Mutations in a nanobody designed against a bacterial PH domain-containing protein

The target was a PH domain-containing protein from the bacterial candidate phyla, possibly a single domain of it: MDVIKRTTGPETTNGSQWEVQLSVAPPPEWLEFFKQSGEASASATSPRPQRVVFDRASVVFKSDEDHVEQWIEAIDKWIASAEARYVMSLDEASRKRSLRLDDEARQRSRIQQLNDRFKNL

The starting nanobody, numbered sequentially along the chain and not by an antibody scheme, was: EVQLVESGGRLVRTGGSLRLSCAASGSTVDDYDVGWFRQAPGKEREVVALIIGGSDMTWHADFVKGRFTISRDNAKNTVYLQMNSLKPEDTAVYYCAAFNSARGQLYWGQGTQVTVSS

Predicted structure:
Amino acid sequence: MDVIKRTTGPETTNGSQWEVQLSVAPPPEWLEFFKQSGEASASATSPRPQRVVFDRASVVFKSDEDHVEQWIEAIDKWIASAEARYVMSLDEASRKRSLRLDDEARQRSRIQQLNDRFKNL
Amino acid sequence: EVQLVESGGRLVRTGGSLRLSCAASGSTVDDYDVGWFRQAPGKEREVVALIIGGSDMTWHADFVKGRFTISRDNAKNTVYLQMNSLKPEDTAVYYCAAFNSARGQLYWGQGTQVTVSS
């Protein structure tokens, strides 16, 4: 159970399209962070996260045999970056919810104080 | 339900080094992604480094610039943050967190104070 990580090496049936598996199907927000993980590339042939295709837990890329290791190394870095950004997003959402609940509690307390002020009229 | 206890935070001089420890209990630390976070006074908490559960894959924020290294010792059920070339701007409370990214669950330690003097 279940952190999101690569669980297989690359496999192919045709020598040009390669597939790896993740431990679980990633959530949509994580996928957006993955696609944002690439740096501005100096080369059109460099691995790019936008060229990766996801199907549930399956991750597919196109490469000749000479660049497969480069792709795997990049994918692993992008997974780690997506994990880091995703945990920051979860922490931020939790903090924002706590602030909203605190604001709502203060408003309810203020409303109760107002009602108490006039209840014996 | 994992419990985390940080230790090792203290006062050090600029340029110094420090190792933080995050000891886990109640669960095996390798089953989680474990991250170090920091929060300076008046600032939002920010992620510093992450180690992926079940692997040796790590991530470090750009602002630590190879100065900090996260690692894990499964025999001790502990994650470390080695902090080198410390600067005054590294002054913060440092927290470890274990998280299950597939379920969106975070478990936090109590924090340990790191203070870097000029």
């Amino acid at each position: 159970m279940d952190v999101i990580k690569r669980t297989t090496g690359p496999e192919t049936t045709n020598g040009s399209q390669w597939e790896v598996q993740l431990s679980v199907a990633p959530p949509p927000e994580w996928l957006e962070f993955f696609k944002q993980s690439g740096e501005a590339s100096a080369s059109a042939t460099s691995p790019r996260p936008q060229r990766v295709v996801f199907d549930r837990a399956s991750v597919v890329f196109k490469s000749d045999e000479d660049h497969v290791e480069q792709w795997i190394e990049a994918i692993d870095k992008w997974i780690a970056s997506a994990e880091a950004r995703y945990v920051m997003s979860l922490d931020e959402a939790s903090r924002k919810r706590s602030l909203r609940l605190d604001d709502e509690a203060r408003q309810r307390s203020r409303i109760q104080q107002l009602n108490d002020r006039f209840k014996n009229l | 339900e994992v419990q985390l206890v940080e230790s090792g935070g203290r006062l050090v001089r600029t340029g110094g080094s420090l190792r933080l420890s995050c000891a886990a209990s109640g669960s095996t630390v390798d089953d989680y992604d474990v991250g170090w976070f920091r929060q300076a006074p008046g600032k939002e908490r920010e992620v510093v480094a992450l180690i992926i559960g079940g692997s040796d894959m790590t991530w470090h924020a750009d602002f630590v610039k190879g100065r900090f290294t996260i690692s894990r010792d499964n025999a001790k059920n502990t994650v470390y943050l080695q902090m080198n070339s410390l600067k005054p701007e590294d002054t913060a409370v440092y927290y470890c967190a274990a998280f299950n990214s597939a379920r969106g669950q975070l478990y936090w330690g109590q924090g340990t104070q790191v203070t870097v003097s000029s």

Every structure and every effect on binding described here was predicted by computer, and none was measured.

1. The first variant, I52H+G54W+L106I, ranked far worse than the starting design. In the binder's CDR2, I52 had rested against target A80 and E83, while G54 only grazed target K5. In CDR3, L106 had lain against target V87 and D91. The variant could not be placed reliably on the target. A polar ring at 52, added bulk at 54 or altered branching at 106 might each have spoiled the fit, but their effects could not be separated.

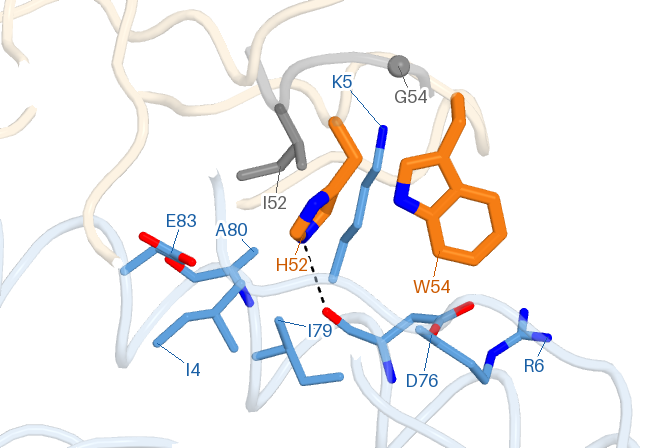
I52H and G54W are shown near target K5, A80 and E83, with old side chains in gray, new ones in orange and target residues in blue. The close-ups each come from a single predicted structure, whose polar contacts are dashed; some don't hold up in repeat predictions, and the text doesn't count them.

2. L50H was expected to hurt binding badly. This CDR2 leucine had sat against E83 and A84 on a helical stretch of the target, and with histidine there, no dependable pose emerged. A rigid, polar ring probably suited the small methyl group of target A84 less well than leucine did. The starting design remained the current lead.

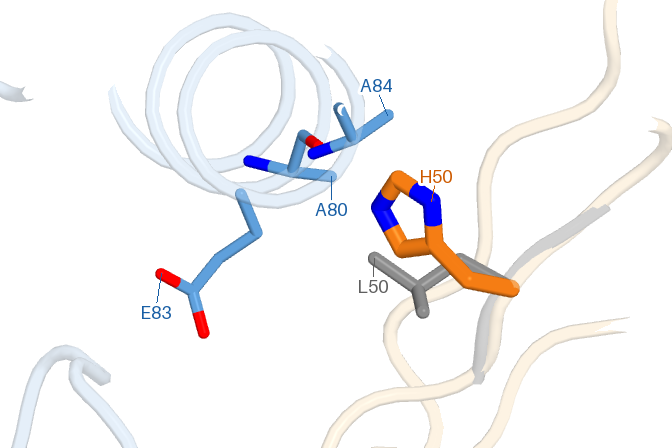
L50H is shown laid onto the earlier design's pose, beside target A80, E83 and A84.

3. A102E, in CDR3, also ranked far worse. The alanine had touched target D2 and V24, and its backbone had formed a hydrogen bond with the backbone of D2. The glutamate variant's position was too uncertain for its contacts to be read. Repulsion between the new carboxylate and target D2 was a plausible cause.

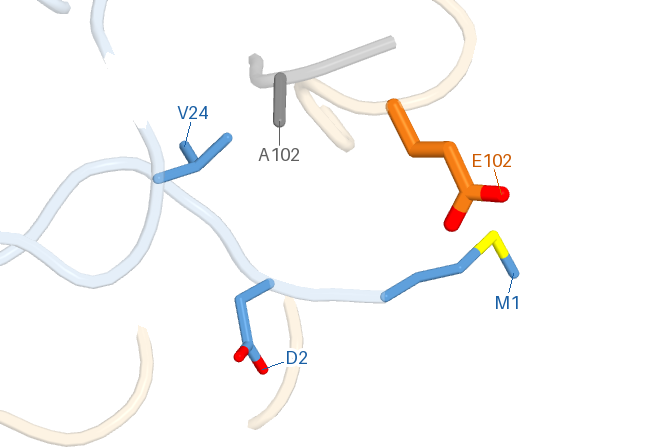
A102E is shown with target M1, D2 and V24.

4. With A102R, the ranking stayed about level with the current lead. Arginine lay against target D2 and formed a salt bridge with it, but gave up the backbone hydrogen bond and the contact with target V24. Hydrogen bonds from binder G53 to target K5 and from binder S101 to target I4 also disappeared, and binder M57 traded target K77 for I79. The favorable charge may have offset these losses, which suggested that glutamate's problem had been charge more than size. The mutation was not kept.

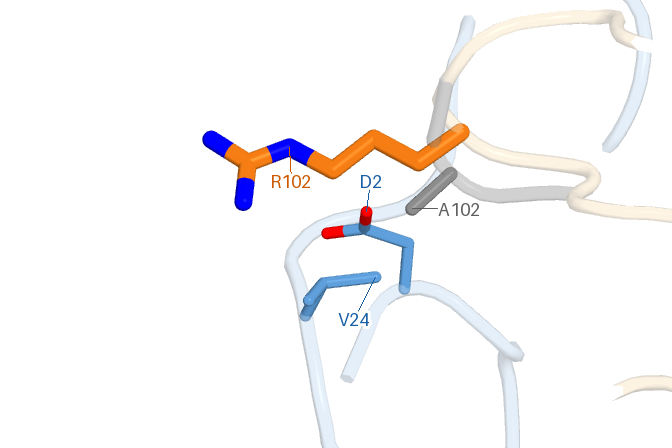
A102R is shown with target D2 and V24.

5. L50Q ranked worse than the current lead. Where leucine had met target E83 and A84, no contacts could be assigned to glutamine, because the complex was not modelled with confidence. The penalty was smaller than for histidine, but both polar replacements pointed to a preference for a hydrophobic side chain here.

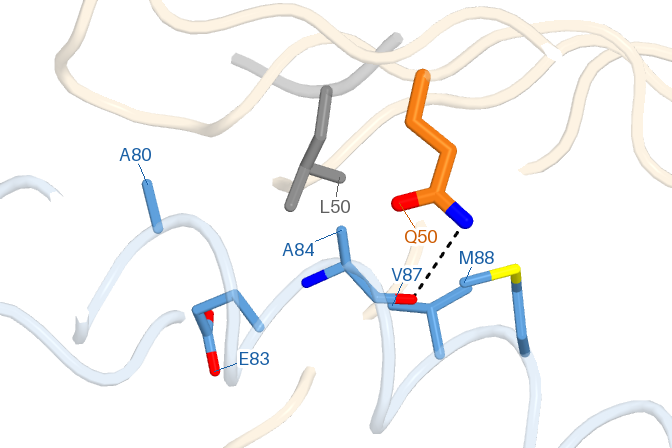
L50Q is shown among target A80, E83, A84, V87 and M88.

6. G53S was expected to make little difference. Serine preserved this CDR2 position's backbone hydrogen bond to target K5 and added a contact with target V3. There seemed to be room for a small side chain, although filling it brought no clear benefit, and glycine stayed.

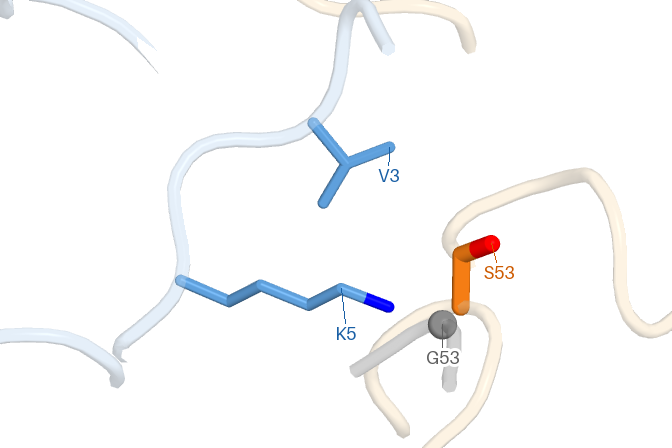
G53S is shown with target V3 and K5.

7. The combination Y32D+G53M+L106T ranked far worse. Binder Y32, in CDR1, had only brushed target V3, binder G53 had hydrogen-bonded to target K5, and binder L106 had covered target V87 and D91. No trustworthy arrangement was found for the variant. Methionine may have been too large where serine fitted, threonine too short and polar, or aspartate unwelcome near an acidic surface, but none could be blamed individually.

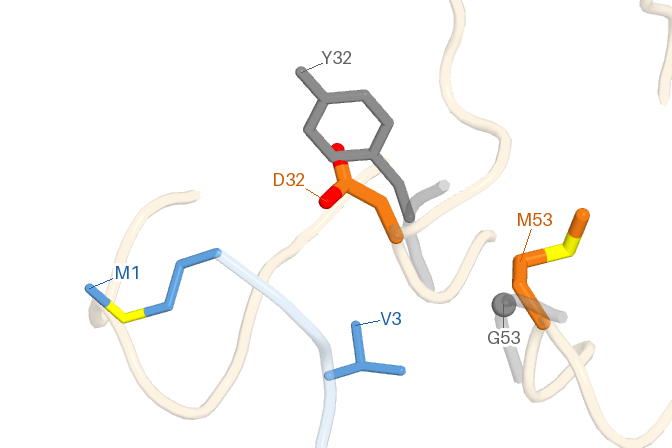
G53M and Y32D are shown with target M1 and V3.

8. M57V ranked better than the starting design. Methionine in CDR2 had reached target D76 and K77, whereas the shorter valine touched only D76. Elsewhere, binder F37 gained a contact with target M88, and binder S101 with target Y86. The compact side chain may have let the nanobody settle more closely along the helix. This variant became the current lead.

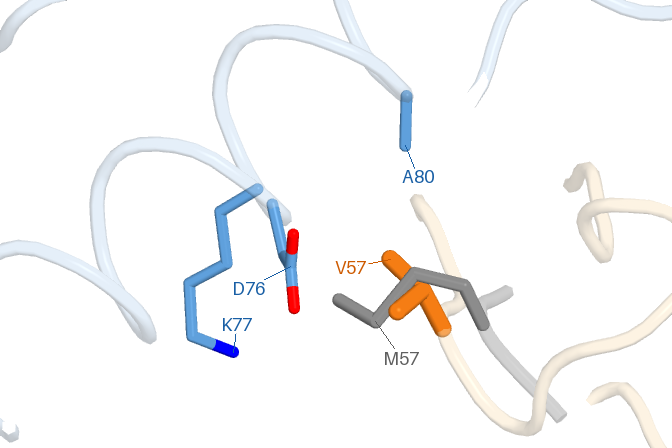
M57V is shown with target D76, K77 and A80.

9. W59S was expected to hurt a great deal relative to the new lead. The CDR2 tryptophan had spread over target A80, S81 and A84, and the serine variant had no reliable pose. Small residues on a helix leave a shallow surface that a broad ring can cover, and serine was probably much too small for that role.

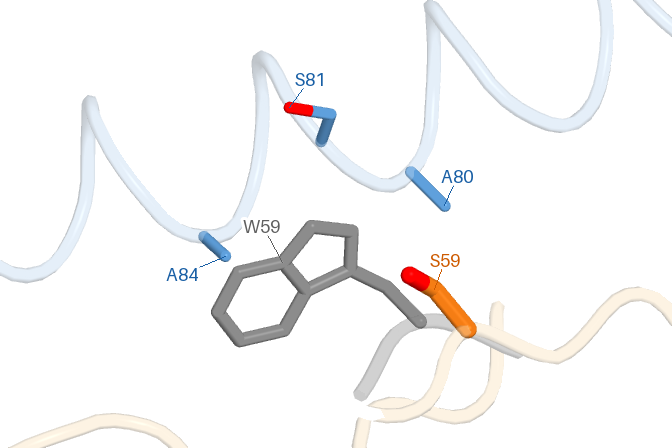
W59S is shown with target A80, S81 and A84.

10. W59R likewise ranked far worse. Arginine is large, yet the variant could not be docked convincingly once tryptophan no longer covered target A80, S81 and A84. Taken with the serine result, this suggested that the uncharged patch needed a wide, mostly nonpolar face, which a flexible, charged chain could not supply.

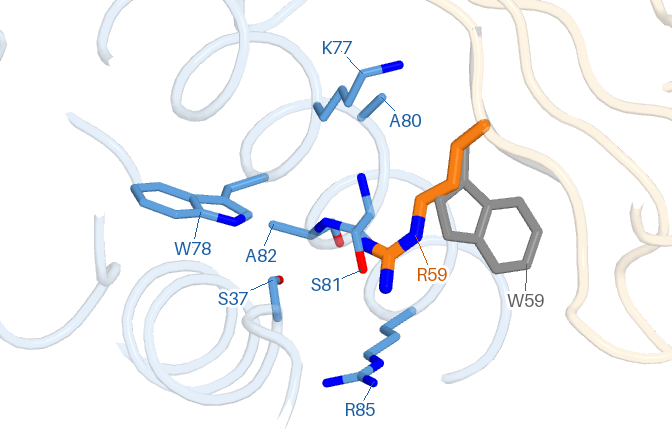
W59R is shown laid onto the earlier design's pose, near target residues including K77, A80, S81 and R85.

11. V57K ranked worse than the current lead. Valine had touched target D76, so a lysine might have paired with that aspartate. Instead, the nanobody was modelled in a different pose, with the lysine forming a salt bridge to target D91, several helical turns away. That charge pair apparently did not make up for leaving the earlier arrangement, and valine was retained.

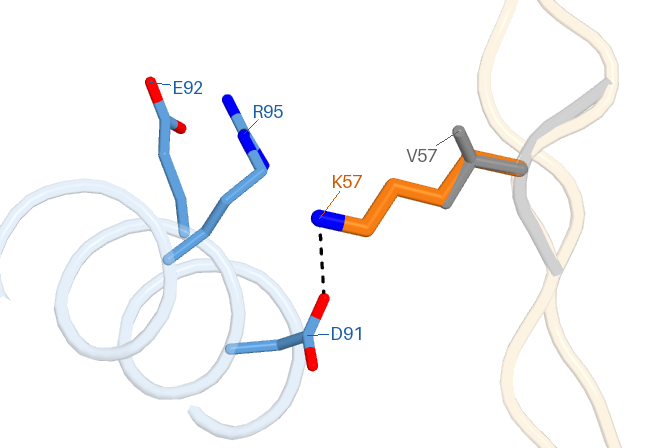
V57K is shown with the old binder laid onto the new pose, beside target D91, E92 and R95.

12. L106H was expected to hurt severely. In the current lead, this CDR3 leucine nestled against target V87, L90 and D91, while the histidine variant's placement was unresolved. The target's valine and leucine offered a greasy surface that was probably a poor match for a polar ring. Unlike the earlier combinations, this variant showed that a change at 106 alone could be costly.

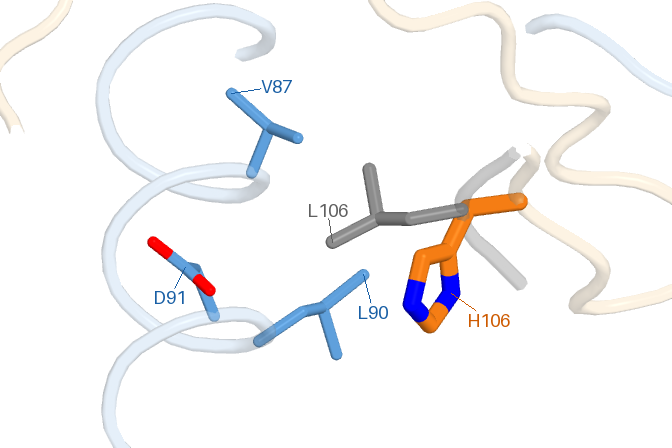
L106H is shown laid onto the earlier design's pose, with target V87, L90 and D91.

13. D33L, in CDR1, ranked worse. The aspartate had touched target V3 while sitting close to the like charge of target E83. Leucine removed that repulsion and leaned on E83, but left V3. Binder F99 gained target L90, while binder F37, L50 and L106 lost contact with target M88, E83 and V87, respectively. The disturbed packing seemed to outweigh any electrostatic relief, so aspartate stayed.

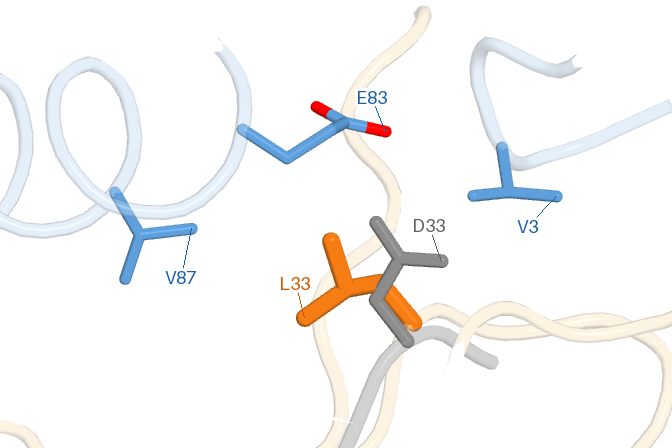
D33L is shown with target V3, E83 and V87.

14. N100L was expected to help. In the current lead, this CDR3 asparagine made only glancing contact with target D2 and V3. Leucine rested against D2, and binder R103 came into contact with the same residue. Since leucine cannot pair with a charge, the gain more likely came from shape, or from a better seating of CDR3 against the target's N-terminal segment. The current lead now carried M57V+N100L.

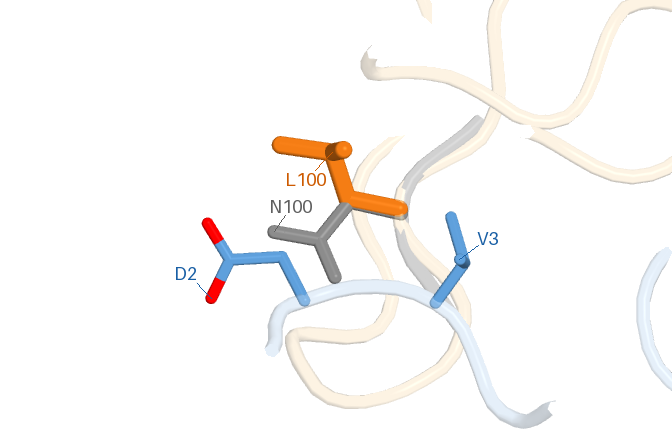
N100L is shown with target D2 and V3.

15. D31F ranked worse than that lead. Aspartate and phenylalanine alike only skimmed target V3 from this CDR1 position, and binder A102 gained a contact with target V24. These contacts did not explain the drop, and the current lead was unchanged.

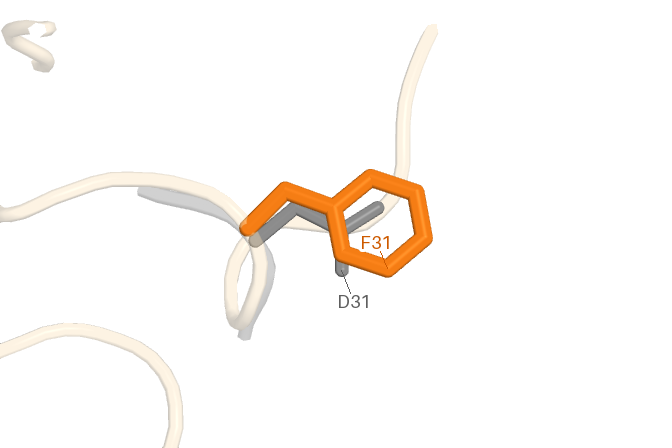
D31F is shown with no target residue close enough to be drawn.

16. D31F+G53A+Q105E ranked better than the current lead and replaced it. Binder G53 had by now been only loosely in touch with target V3 and K5, whereas alanine pressed against V3 and restored the backbone hydrogen bond to K5. Binder A102 also gained contacts with target V3 and V24. Binder position 31 still hardly reached V3, and neither glutamine nor glutamate at 105 held a steady contact with the target. The most visible change was at 53, but serine had made the same contacts in the starting design without benefit, and no variant isolated G53A or Q105E. With D31F unfavorable alone, the gain could be assigned only to the combination.

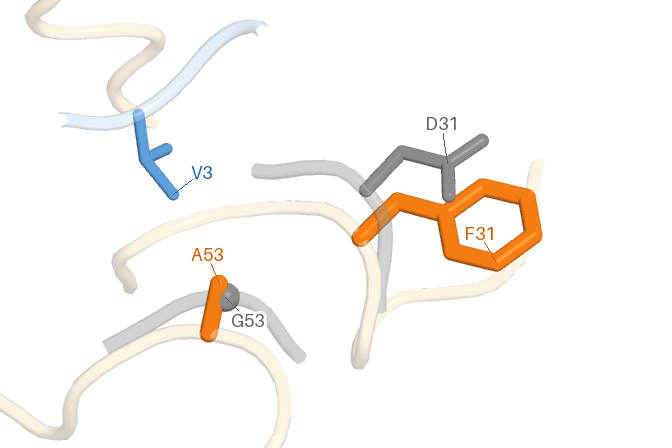
G53A and D31F are shown with target V3.

The best design overall carried D31F+G53A+M57V+N100L+Q105E. It ranked far better than the start, and its interface was predicted with confidence.

Its sequence was: EVQLVESGGRLVRTGGSLRLSCAASGSTVDFYDVGWFRQAPGKEREVVALIIAGSDVTWHADFVKGRFTISRDNAKNTVYLQMNSLKPEDTAVYYCAAFLSARGELYWGQGTQVTVSS

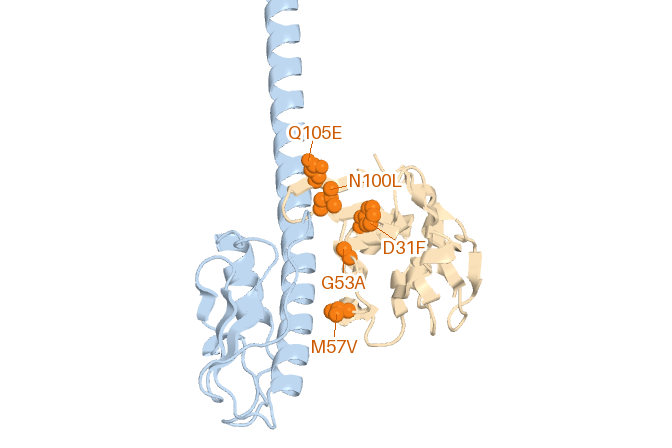
The whole final complex is shown with the target in pale blue, the binder in pale orange and the side chains that differ from the start as orange spheres.

The predictions favored a binder that laid hydrophobic side chains along the target's helical face from D76 to D91. The clearest preferences were for tryptophan at binder position 59, over target A80, S81 and A84, for leucine at 50, against target E83 and A84, and for leucine at 106, against target V87 and D91. At binder position 57, compact valine did better than methionine or lysine. Binder F37, V47, I52, F99 and W108 extended this surface, and binder E44 and R45 formed salt bridges with target R95 and D91, although none of these was tested by a single mutation.

At the target's N-terminal segment, D2 to K5, the best design combined backbone hydrogen bonds with close packing. Small residues at binder positions 53, 101 and 102 made those bonds, while binder L100 and R103 met target D2 through packing and a salt bridge. Leucine was favored over asparagine at 100, and serine at 53 and arginine at 102 were tolerated without gain.

The predictions argued against polar or charged replacements at binder positions 50, 59 and 106, an acidic side chain at 102, and lysine at 57. They also favored keeping binder D33 over leucine, despite the nearby like charge. Neither adding a salt bridge nor removing a repulsion was enough to improve predicted binding when the surrounding contacts were lost in exchange.